# Tuning a minibinder against elongation factor P

This site on elongation factor P posed the problem of gripping exposed strands and loops where hydrophobic and polar groups are mixed. Leucine, methionine and aromatic rings offer surface to bury, but the amides and carboxylate beside them need hydrogen-bond partners once water is displaced. All structures and binding changes here were computational predictions, not observations.

Target sequence: MAIDTSQFRNGLKLEIDSQPFAITYFQHVKPGKGGAFVRTKLKNLLNGKTVDRTFRSGEKLKEADIEENSMQYLYQDATGRIFMDSQSFDQIPIGDDVLGRAVDFLLENMEVGVLFWKGSPVNIQLPNHIDARVTQSDPGVKGDTSSGATKPATLETGATLNVPLFIEEGDLIRVDTRNGEYSERVSK

Starting binder, 68 residues: QPPPGAFLSKENAQLFAALSRELGLSREERKFLYELMVRLAEEKAARGDRSPLDAERLIEALERYRRQ

Backbone model:
Amino acid sequence: MAIDTSQFRNGLKLEIDSQPFAITYFQHVKPGKGGAFVRTKLKNLLNGKTVDRTFRSGEKLKEADIEENSMQYLYQDATGRIFMDSQSFDQIPIGDDVLGRAVDFLLENMEVGVLFWKGSPVNIQLPNHIDARVTQSDPGVKGDTSSGATKPATLETGATLNVPLFIEEGDLIRVDTRNGEYSERVSK
Amino acid sequence: QPPPGAFLSKENAQLFAALSRELGLSREERKFLYELMVRLAEEKAARGDRSPLDAERLIEALERYRRQ
Repeated sequence: MAIDTSQFRNGLKLEIDSQPFAITYFQHVKPGKGGAFVRTKLKNLLNGKTVDRTFRSGEKLKEADIEENSMQYLYQDATGRIFMDSQSFDQIPIGDDVLGRAVDFLLENMEVGVLFWKGSPVNIQLPNHIDARVTQSDPGVKGDTSSGATKPATLETGATLNVPLFIEEGDLIRVDTRNGEYSERVSK
Repeated sequence: QPPPGAFLSKENAQLFAALSRELGLSREERKFLYELMVRLAEEKAARGDRSPLDAERLIEALERYRRQ
């Protein structure tokens, strides 16, 4: 669908150079000389990076064919990791190339956002935090009382992260999925 | 914490997908089947039974639902 700069709003999805972007900031500028223009910050929906872009006022743009669906992670098989749409109950595989690091934080039955562009999944949005069991971690170093001391631990999801020395195998811990870091112990 | 509304095991999720495809279920029928399977799986789990759901019983329930 064609639109122009007068229709800009935060969250508007644009297709630029065959890539989907979302407007995160825009400012209409009317200089004393020269034509009016619009400064924007655009988030690339494929890689999450923000770029600055300026458009002439009135410039025609293509709205991106973007949908975000709530989906539930079910299981993994030879075709990939299988998700079910919460509204249609259709099941689809999503490959690790789309999931990227998110694979390290997927729990069975977890609800996630899935971004579709032109009908294909292109990105996944995890909850900011997950609670997962530690499946392997060595005992803490004896005599180490440093509050900054950490050790590696493996989660039931397969992820490895650094945790405080007091964390033991079997503990349920909260992890920030945005950076992959330990947040707190939920239960022993 | 476990997710709310106990979900289908891998075997039951595969069964759900197979029935949905083979019987050409509509969205409404898939919703019916999913909700039924979750309820039945929860009932089995409450008595310690982790075995997969019975496909023939699910098909019979779907056929009754379709005739309404």

The binder's first helix lay against target L74, Y75, F89 and Q91, its second against target Q72, M84 and S88 to D90, and its N-terminal loop near target N109. Each mutant was made from, and compared with, the best binder so far, called the working design.

## 1. R27F

Binder R27, in helix 2, rested against target S88. The first mutant to consider, R27F, tended to worsen predicted binding. It could not be placed reliably on the target. A rigid, nonpolar ring may suit this polar loop less well than a flexible arginine.

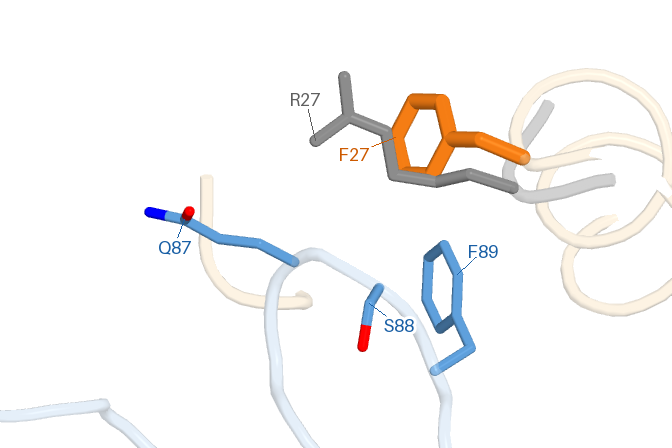
R27F near target Q87, S88 and F89, with the old side chain gray, the new one orange and target residues blue. Throughout, dashed lines are the polar contacts of just the one model drawn; a bond that most other predictions lack is treated as absent in the text.

## 2. P3Y+L8Q+K10L+A13I

Loop residue P3 had no lasting contact, and L8 grazed target N109. In helix 1, K10 and A13 lay against target Y75 and hydrogen-bonded to the target's Q76 backbone and Q91, respectively; A13 also met target L74. Compared with the working design, these mutations produced far looser predicted binding. The binding mode became uncertain, and no single mutation could be blamed.

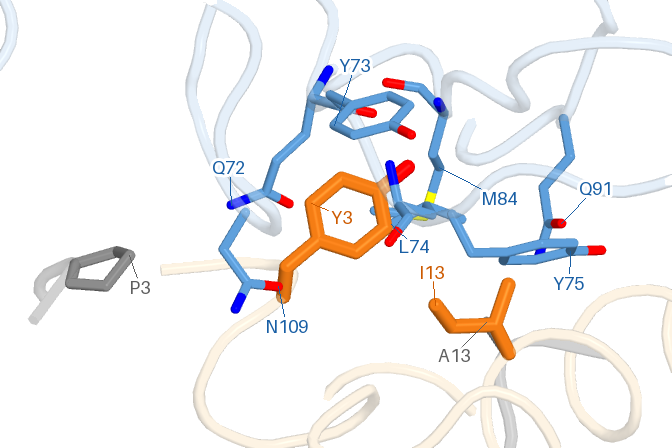
A13I and P3Y, laid onto the earlier pose, near target L74, Y75, Q91 and N109.

## 3. K10A

Binder K10 leaned on target Y75 and hydrogen-bonded to the backbone of target Q76. Variant K10A behaved in the model about like the working design, and was not kept. Alanine only brushed target Y75 and E108. Binder A13 lost its bond to target Q91, and binder F16 shifted from target F89 to Q91. The lysine's contacts appeared dispensable.

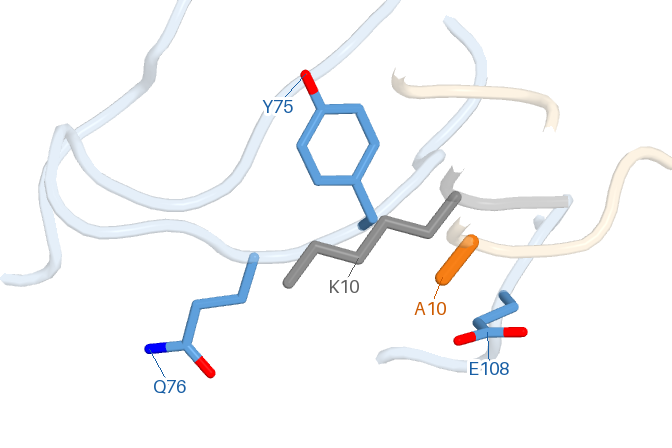
K10A beside target Y75, Q76 and E108.

## 4. A13V

Binder A13 sat against target L74 and Y75, its backbone bonded to target Q91. Where A13V was made, predicted affinity fell sharply. No trustworthy pose emerged. Valine branches right beside the backbone, which probably hindered the close approach of helix to strand and is also less favorable within a helix.

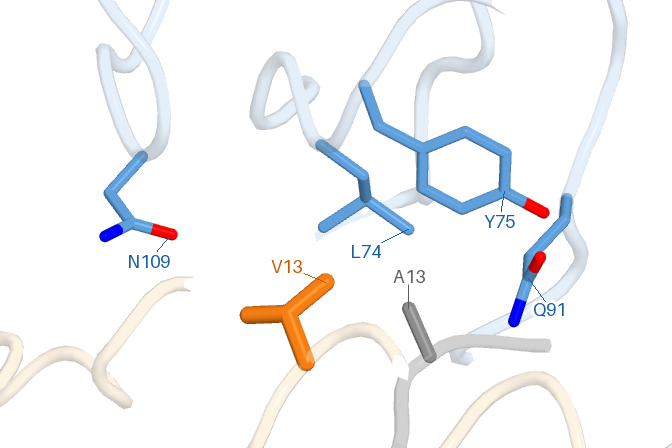
A13V among target L74, Y75, Q91 and N109.

## 5. F7H+Q14I+R27S+Y34E

Binder F7 touched target N109, Q14 touched target Y75, and R27 touched target S88. Binder Y34, in helix 2, covered target M84 and F89 and hydrogen-bonded to target Q72. Taken together, the mutations tended to worsen predicted binding greatly. The pose was unresolved. A carboxylate in place of the ring over a hydrophobic patch was a plausible cause, though not an isolated one.

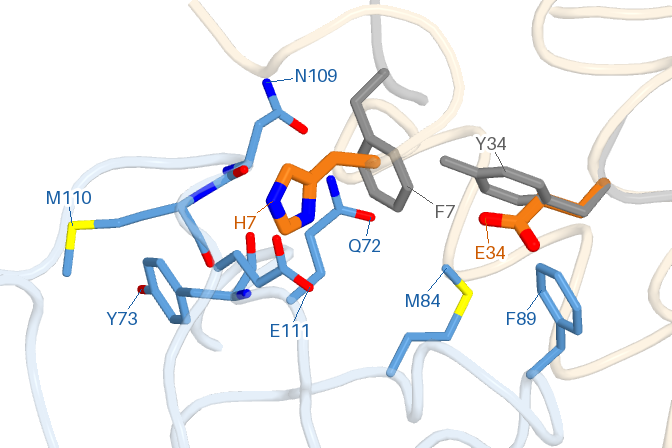
Y34E and F7H, laid onto the earlier pose, near target Q72, M84, F89 and N109.

## 6. R30K

Binder R30, in helix 2, formed a salt bridge with target D90, lay against target F89 and hydrogen-bonded to the backbone of target S88. R30K produced tighter predicted binding and became the working design. Lysine kept the salt bridge and the F89 contact but gave up the hydrogen bond. Charge pairing apparently sufficed, although the contacts did not explain the gain.

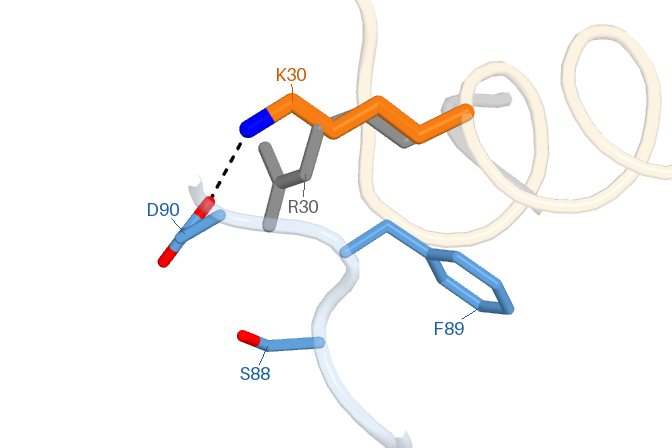
R30K beside target S88, F89 and D90.

## 7. Y65F

Binder Y65, in helix 3, had no persistent contact with the target. Variant Y65F behaved as a roughly equivalent binder in the model and was set aside. Phenylalanine stayed clear of the target too, so the missing hydroxyl probably had little bearing on the interface.

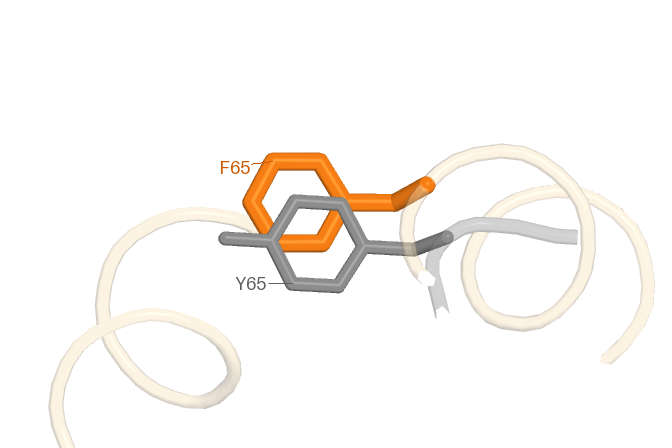
Y65F, with no target residue close enough to draw.

## 8. A6D+F7R+L8Y+Y34F

Binder A6 and F7 now skimmed target Q72 and N109, and the L8 backbone hydrogen-bonded to target N109. Binder Y34 still engaged target Q72, M84 and F89. Where these mutations were made, computed affinity dropped steeply. Binder D6 and R7 made no lasting contact, and Y8 met target L74 without the N109 bond. Binder F34 kept its hydrophobic contacts but had no hydroxyl for target Q72. Either lost bond, or the new charges, could have contributed.

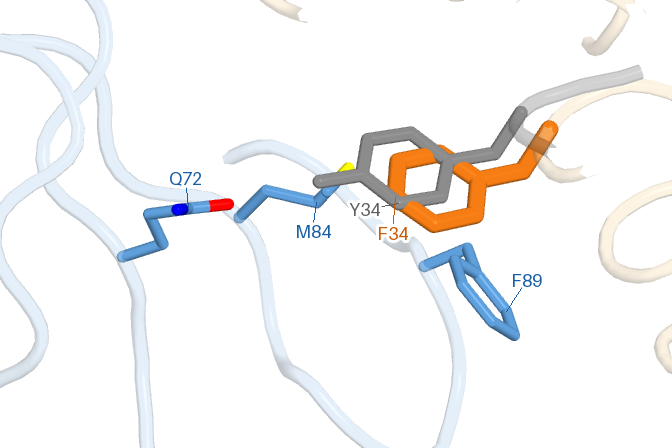
Y34F against target Q72, M84 and F89.

## 9. K10Y

Binder K10 still contacted target Y75 and the Q76 backbone. The next mutant, K10Y, tended to weaken predicted binding severely. The model could not settle on a pose. Since alanine had been tolerated, the bulky ring was a likelier cause than the lost charge.

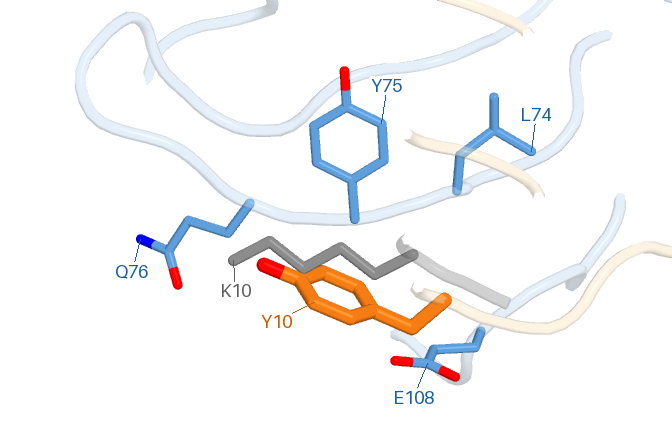
K10Y near target L74, Y75, Q76 and E108.

## 10. A6E

Binder A6, in the N-terminal loop, lightly touched target Q72 and N109. Against the working design, A6E produced looser predicted binding. Glutamate only grazed target Q72, and binder A13 lost its bond to target Q91. That bond had also vanished with K10A at no clear cost, so the contacts left this result unexplained.

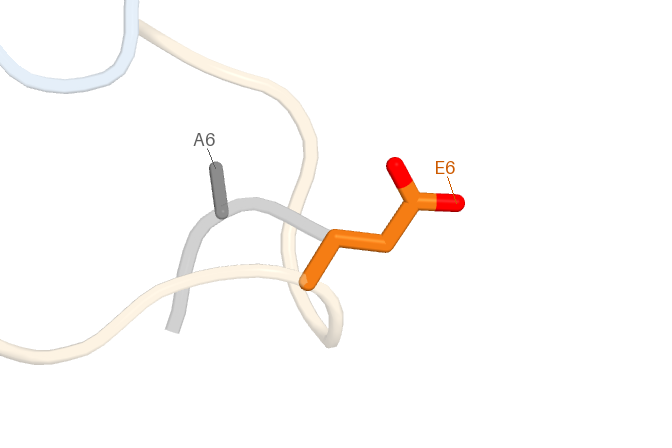
A6E, with the old binder laid onto the new pose and no target residue close enough to draw.

## 11. G5T+L8F+S20A+L53T

Of these binder residues, only L8 steadily engaged the target, through its backbone bond to N109. The variant behaved as an improved binder in the model, and all four mutations were carried forward. Binder T5 hydrogen-bonded to the backbone of target N109 and binder F8 settled against target L74, while A20 and T53 remained out of contact. Better anchoring of the loop was a reasonable inference, but no mutation could be credited alone.

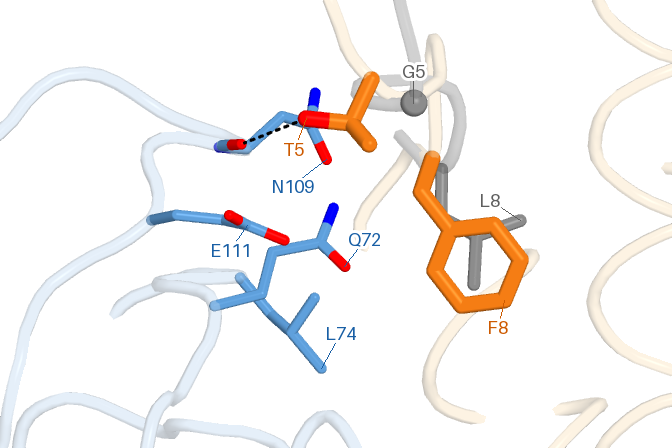
L8F and G5T near target Q72, L74, N109 and E111.

## 12. K10W

In the new working design, binder K10 rested on target Y75. Where K10W was made, predicted affinity plunged. Tryptophan still reached target Y75, so the contacts did not account for the loss. Alongside K10Y, the result suggested that large rings fit poorly here, even beside an aromatic partner.

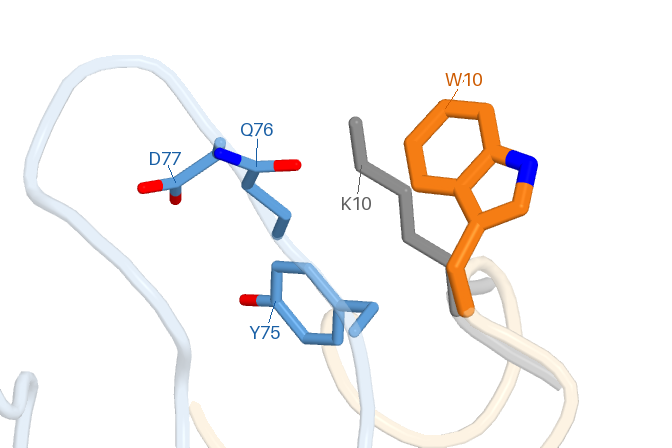
K10W beside target Y75, Q76 and D77.

## 13. F16H

Binder F16, in helix 1, lay against target M84 and F89. Here F16H tended to improve predicted binding, and it joined the working design. Histidine made only glancing contact with target F89 and Q91. A smaller, more polar ring may have relieved crowding or suited the nearby amide, but no new interaction accounted for the gain.

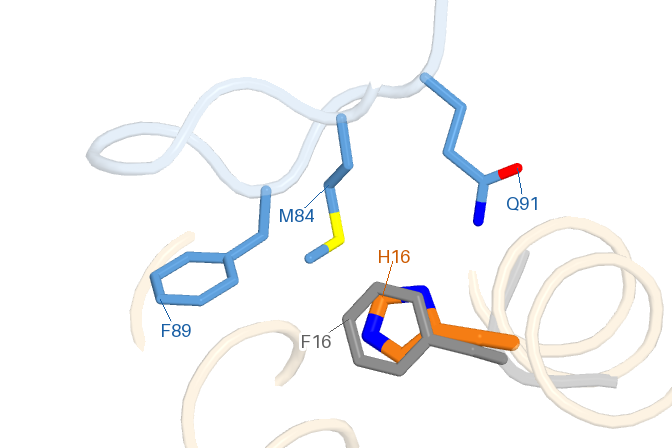
F16H near target M84, F89 and Q91.

## 14. F8T+A13L+Q14W+K30Y

The backbones of binder F8 and A13 now bonded to target N109 and Q91, respectively. Binder A13 touched target L74 and Y75, Q14 touched target Y75, and K30 paired with target D90. These mutations produced far looser predicted binding than the working design. No dependable pose was found. Tyrosine cannot form the salt bridge, and added bulk on helix 1 may also have interfered.

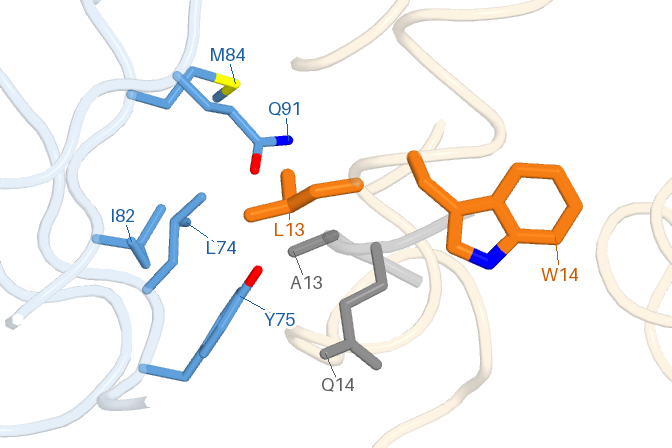
A13L and Q14W, laid onto the earlier pose, near target L74, Y75, M84 and Q91.

## 15. S9T+E29D+V38I+S51G

None of these binder residues made sustained contact with the target. The variant behaved as a compromised binder in the model. The replacements stayed out of contact, yet binder R27 lost a hydrogen bond to the backbone of target Q87. Meanwhile the binder's T5 backbone bonded to target N109, and its F8 met target M84. An indirect shift in the binder's shape or seating seemed possible.

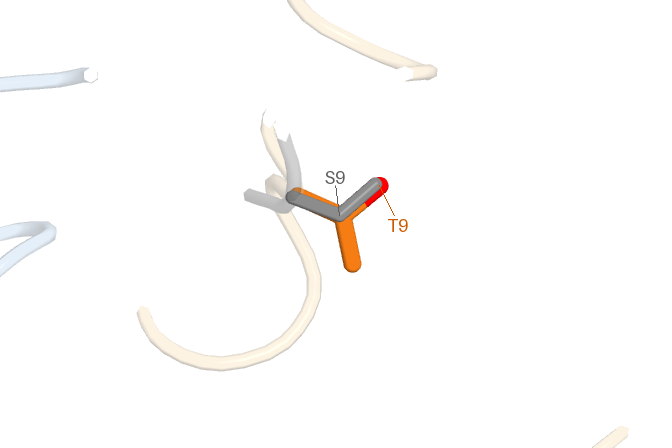
S9T, with no target residue close enough to draw.

## 16. A13F

Binder A13 remained against target L74 and Y75, with its backbone bond to target Q91. Where A13F was made, predicted affinity slipped. Phenylalanine kept all these contacts, but binder Y34 lost its bond to target Q72, perhaps because the ring nudged the binder aside. Valine had fared worse in an earlier background, suggesting that shape mattered as well as size.

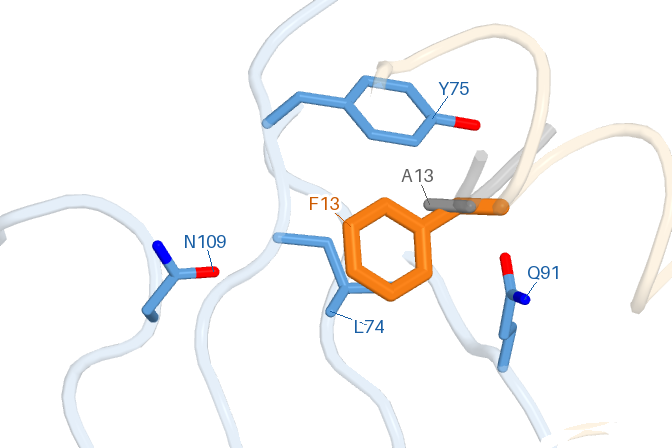
A13F among target L74, Y75, Q91 and N109.

## 17. K10M+A13V+Q14D+K30R

Binder K10, A13 and Q14 clustered around target Y75, with A13 also engaging target L74 and Q91; binder K30 paired with target D90. This combination tended to worsen predicted binding drastically. Its placement on the target was uncertain. A13V had been as damaging alone, and K30R reversed an earlier gain, so both were suspects.

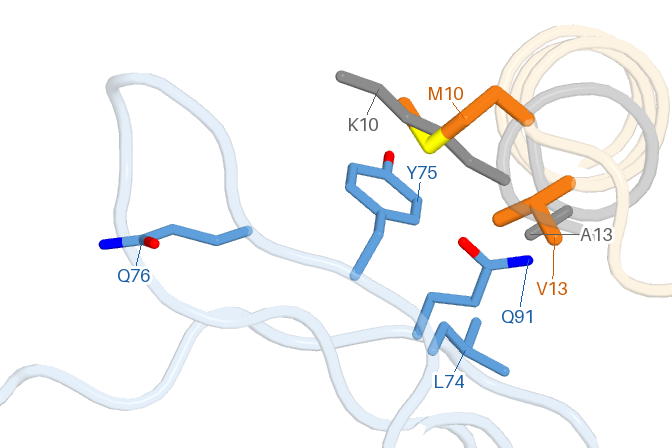
A13V and K10M near target L74, Y75, Q76 and Q91.

## 18. F7Y

Binder F7 made only slight contact with target N109. Compared with the working design, F7Y produced about equivalent predicted binding and was not adopted. Tyrosine touched target N109 just as lightly, its hydroxyl apparently finding no steady partner.

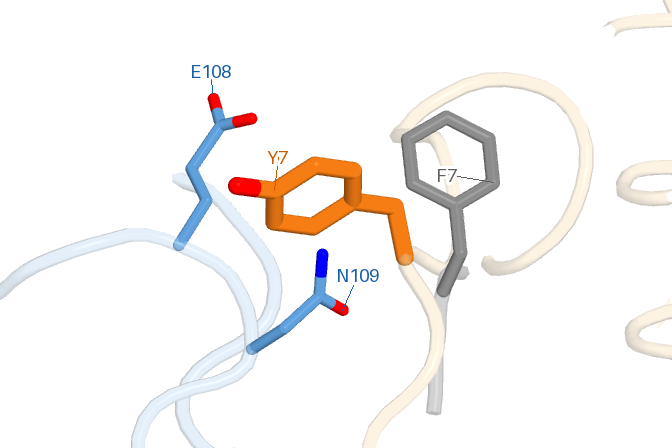
F7Y beside target E108 and N109.

## The final design and what the target wants

The best design was mutant 13, carrying G5T+L8F+F16H+S20A+R30K+L53T. It was predicted to bind far better than the starting design, with a confidently modelled interface.

Final binder: QPPPTAFFSKENAQLHAALARELGLSREEKKFLYELMVRLAEEKAARGDRSPTDAERLIEALERYRRQ

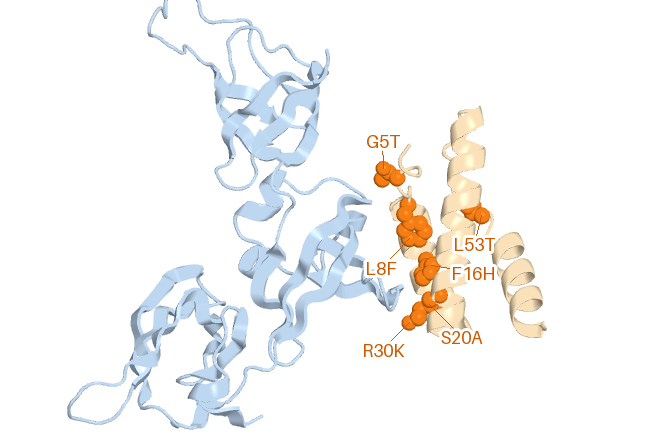
The final complex, with the target pale blue, the binder pale orange and side chains that differ from the start as orange spheres.

On helix 1, the predictions favored a close fit to target L74 and Y75. Alanine was preferred at binder position 13, its backbone bonded to target Q91, with binder K10 and Q14 also against Y75. Position 10 accepted lysine or alanine, and position 16 did better with histidine than phenylalanine.

On helix 2, they favored positive side chains facing the target's Q87 to D90 stretch: R27 at the target loop, and lysine over arginine at position 30 for the salt bridge to target D90. Binder K31 lay against target F89. Binder Y34 offered a ring for target M84 and F89 and a hydroxyl for target Q72, though it was never changed alone. In the N-terminal loop, binder F8 bonded to target N109 through its backbone, and F8 and T5 were supported only as part of a group.

The predictions argued against large aromatics at binder position 10, valine or phenylalanine at 13, phenylalanine at 27 and glutamate at 6. Overall, they favored a snug fit and matched charges over added hydrophobic bulk.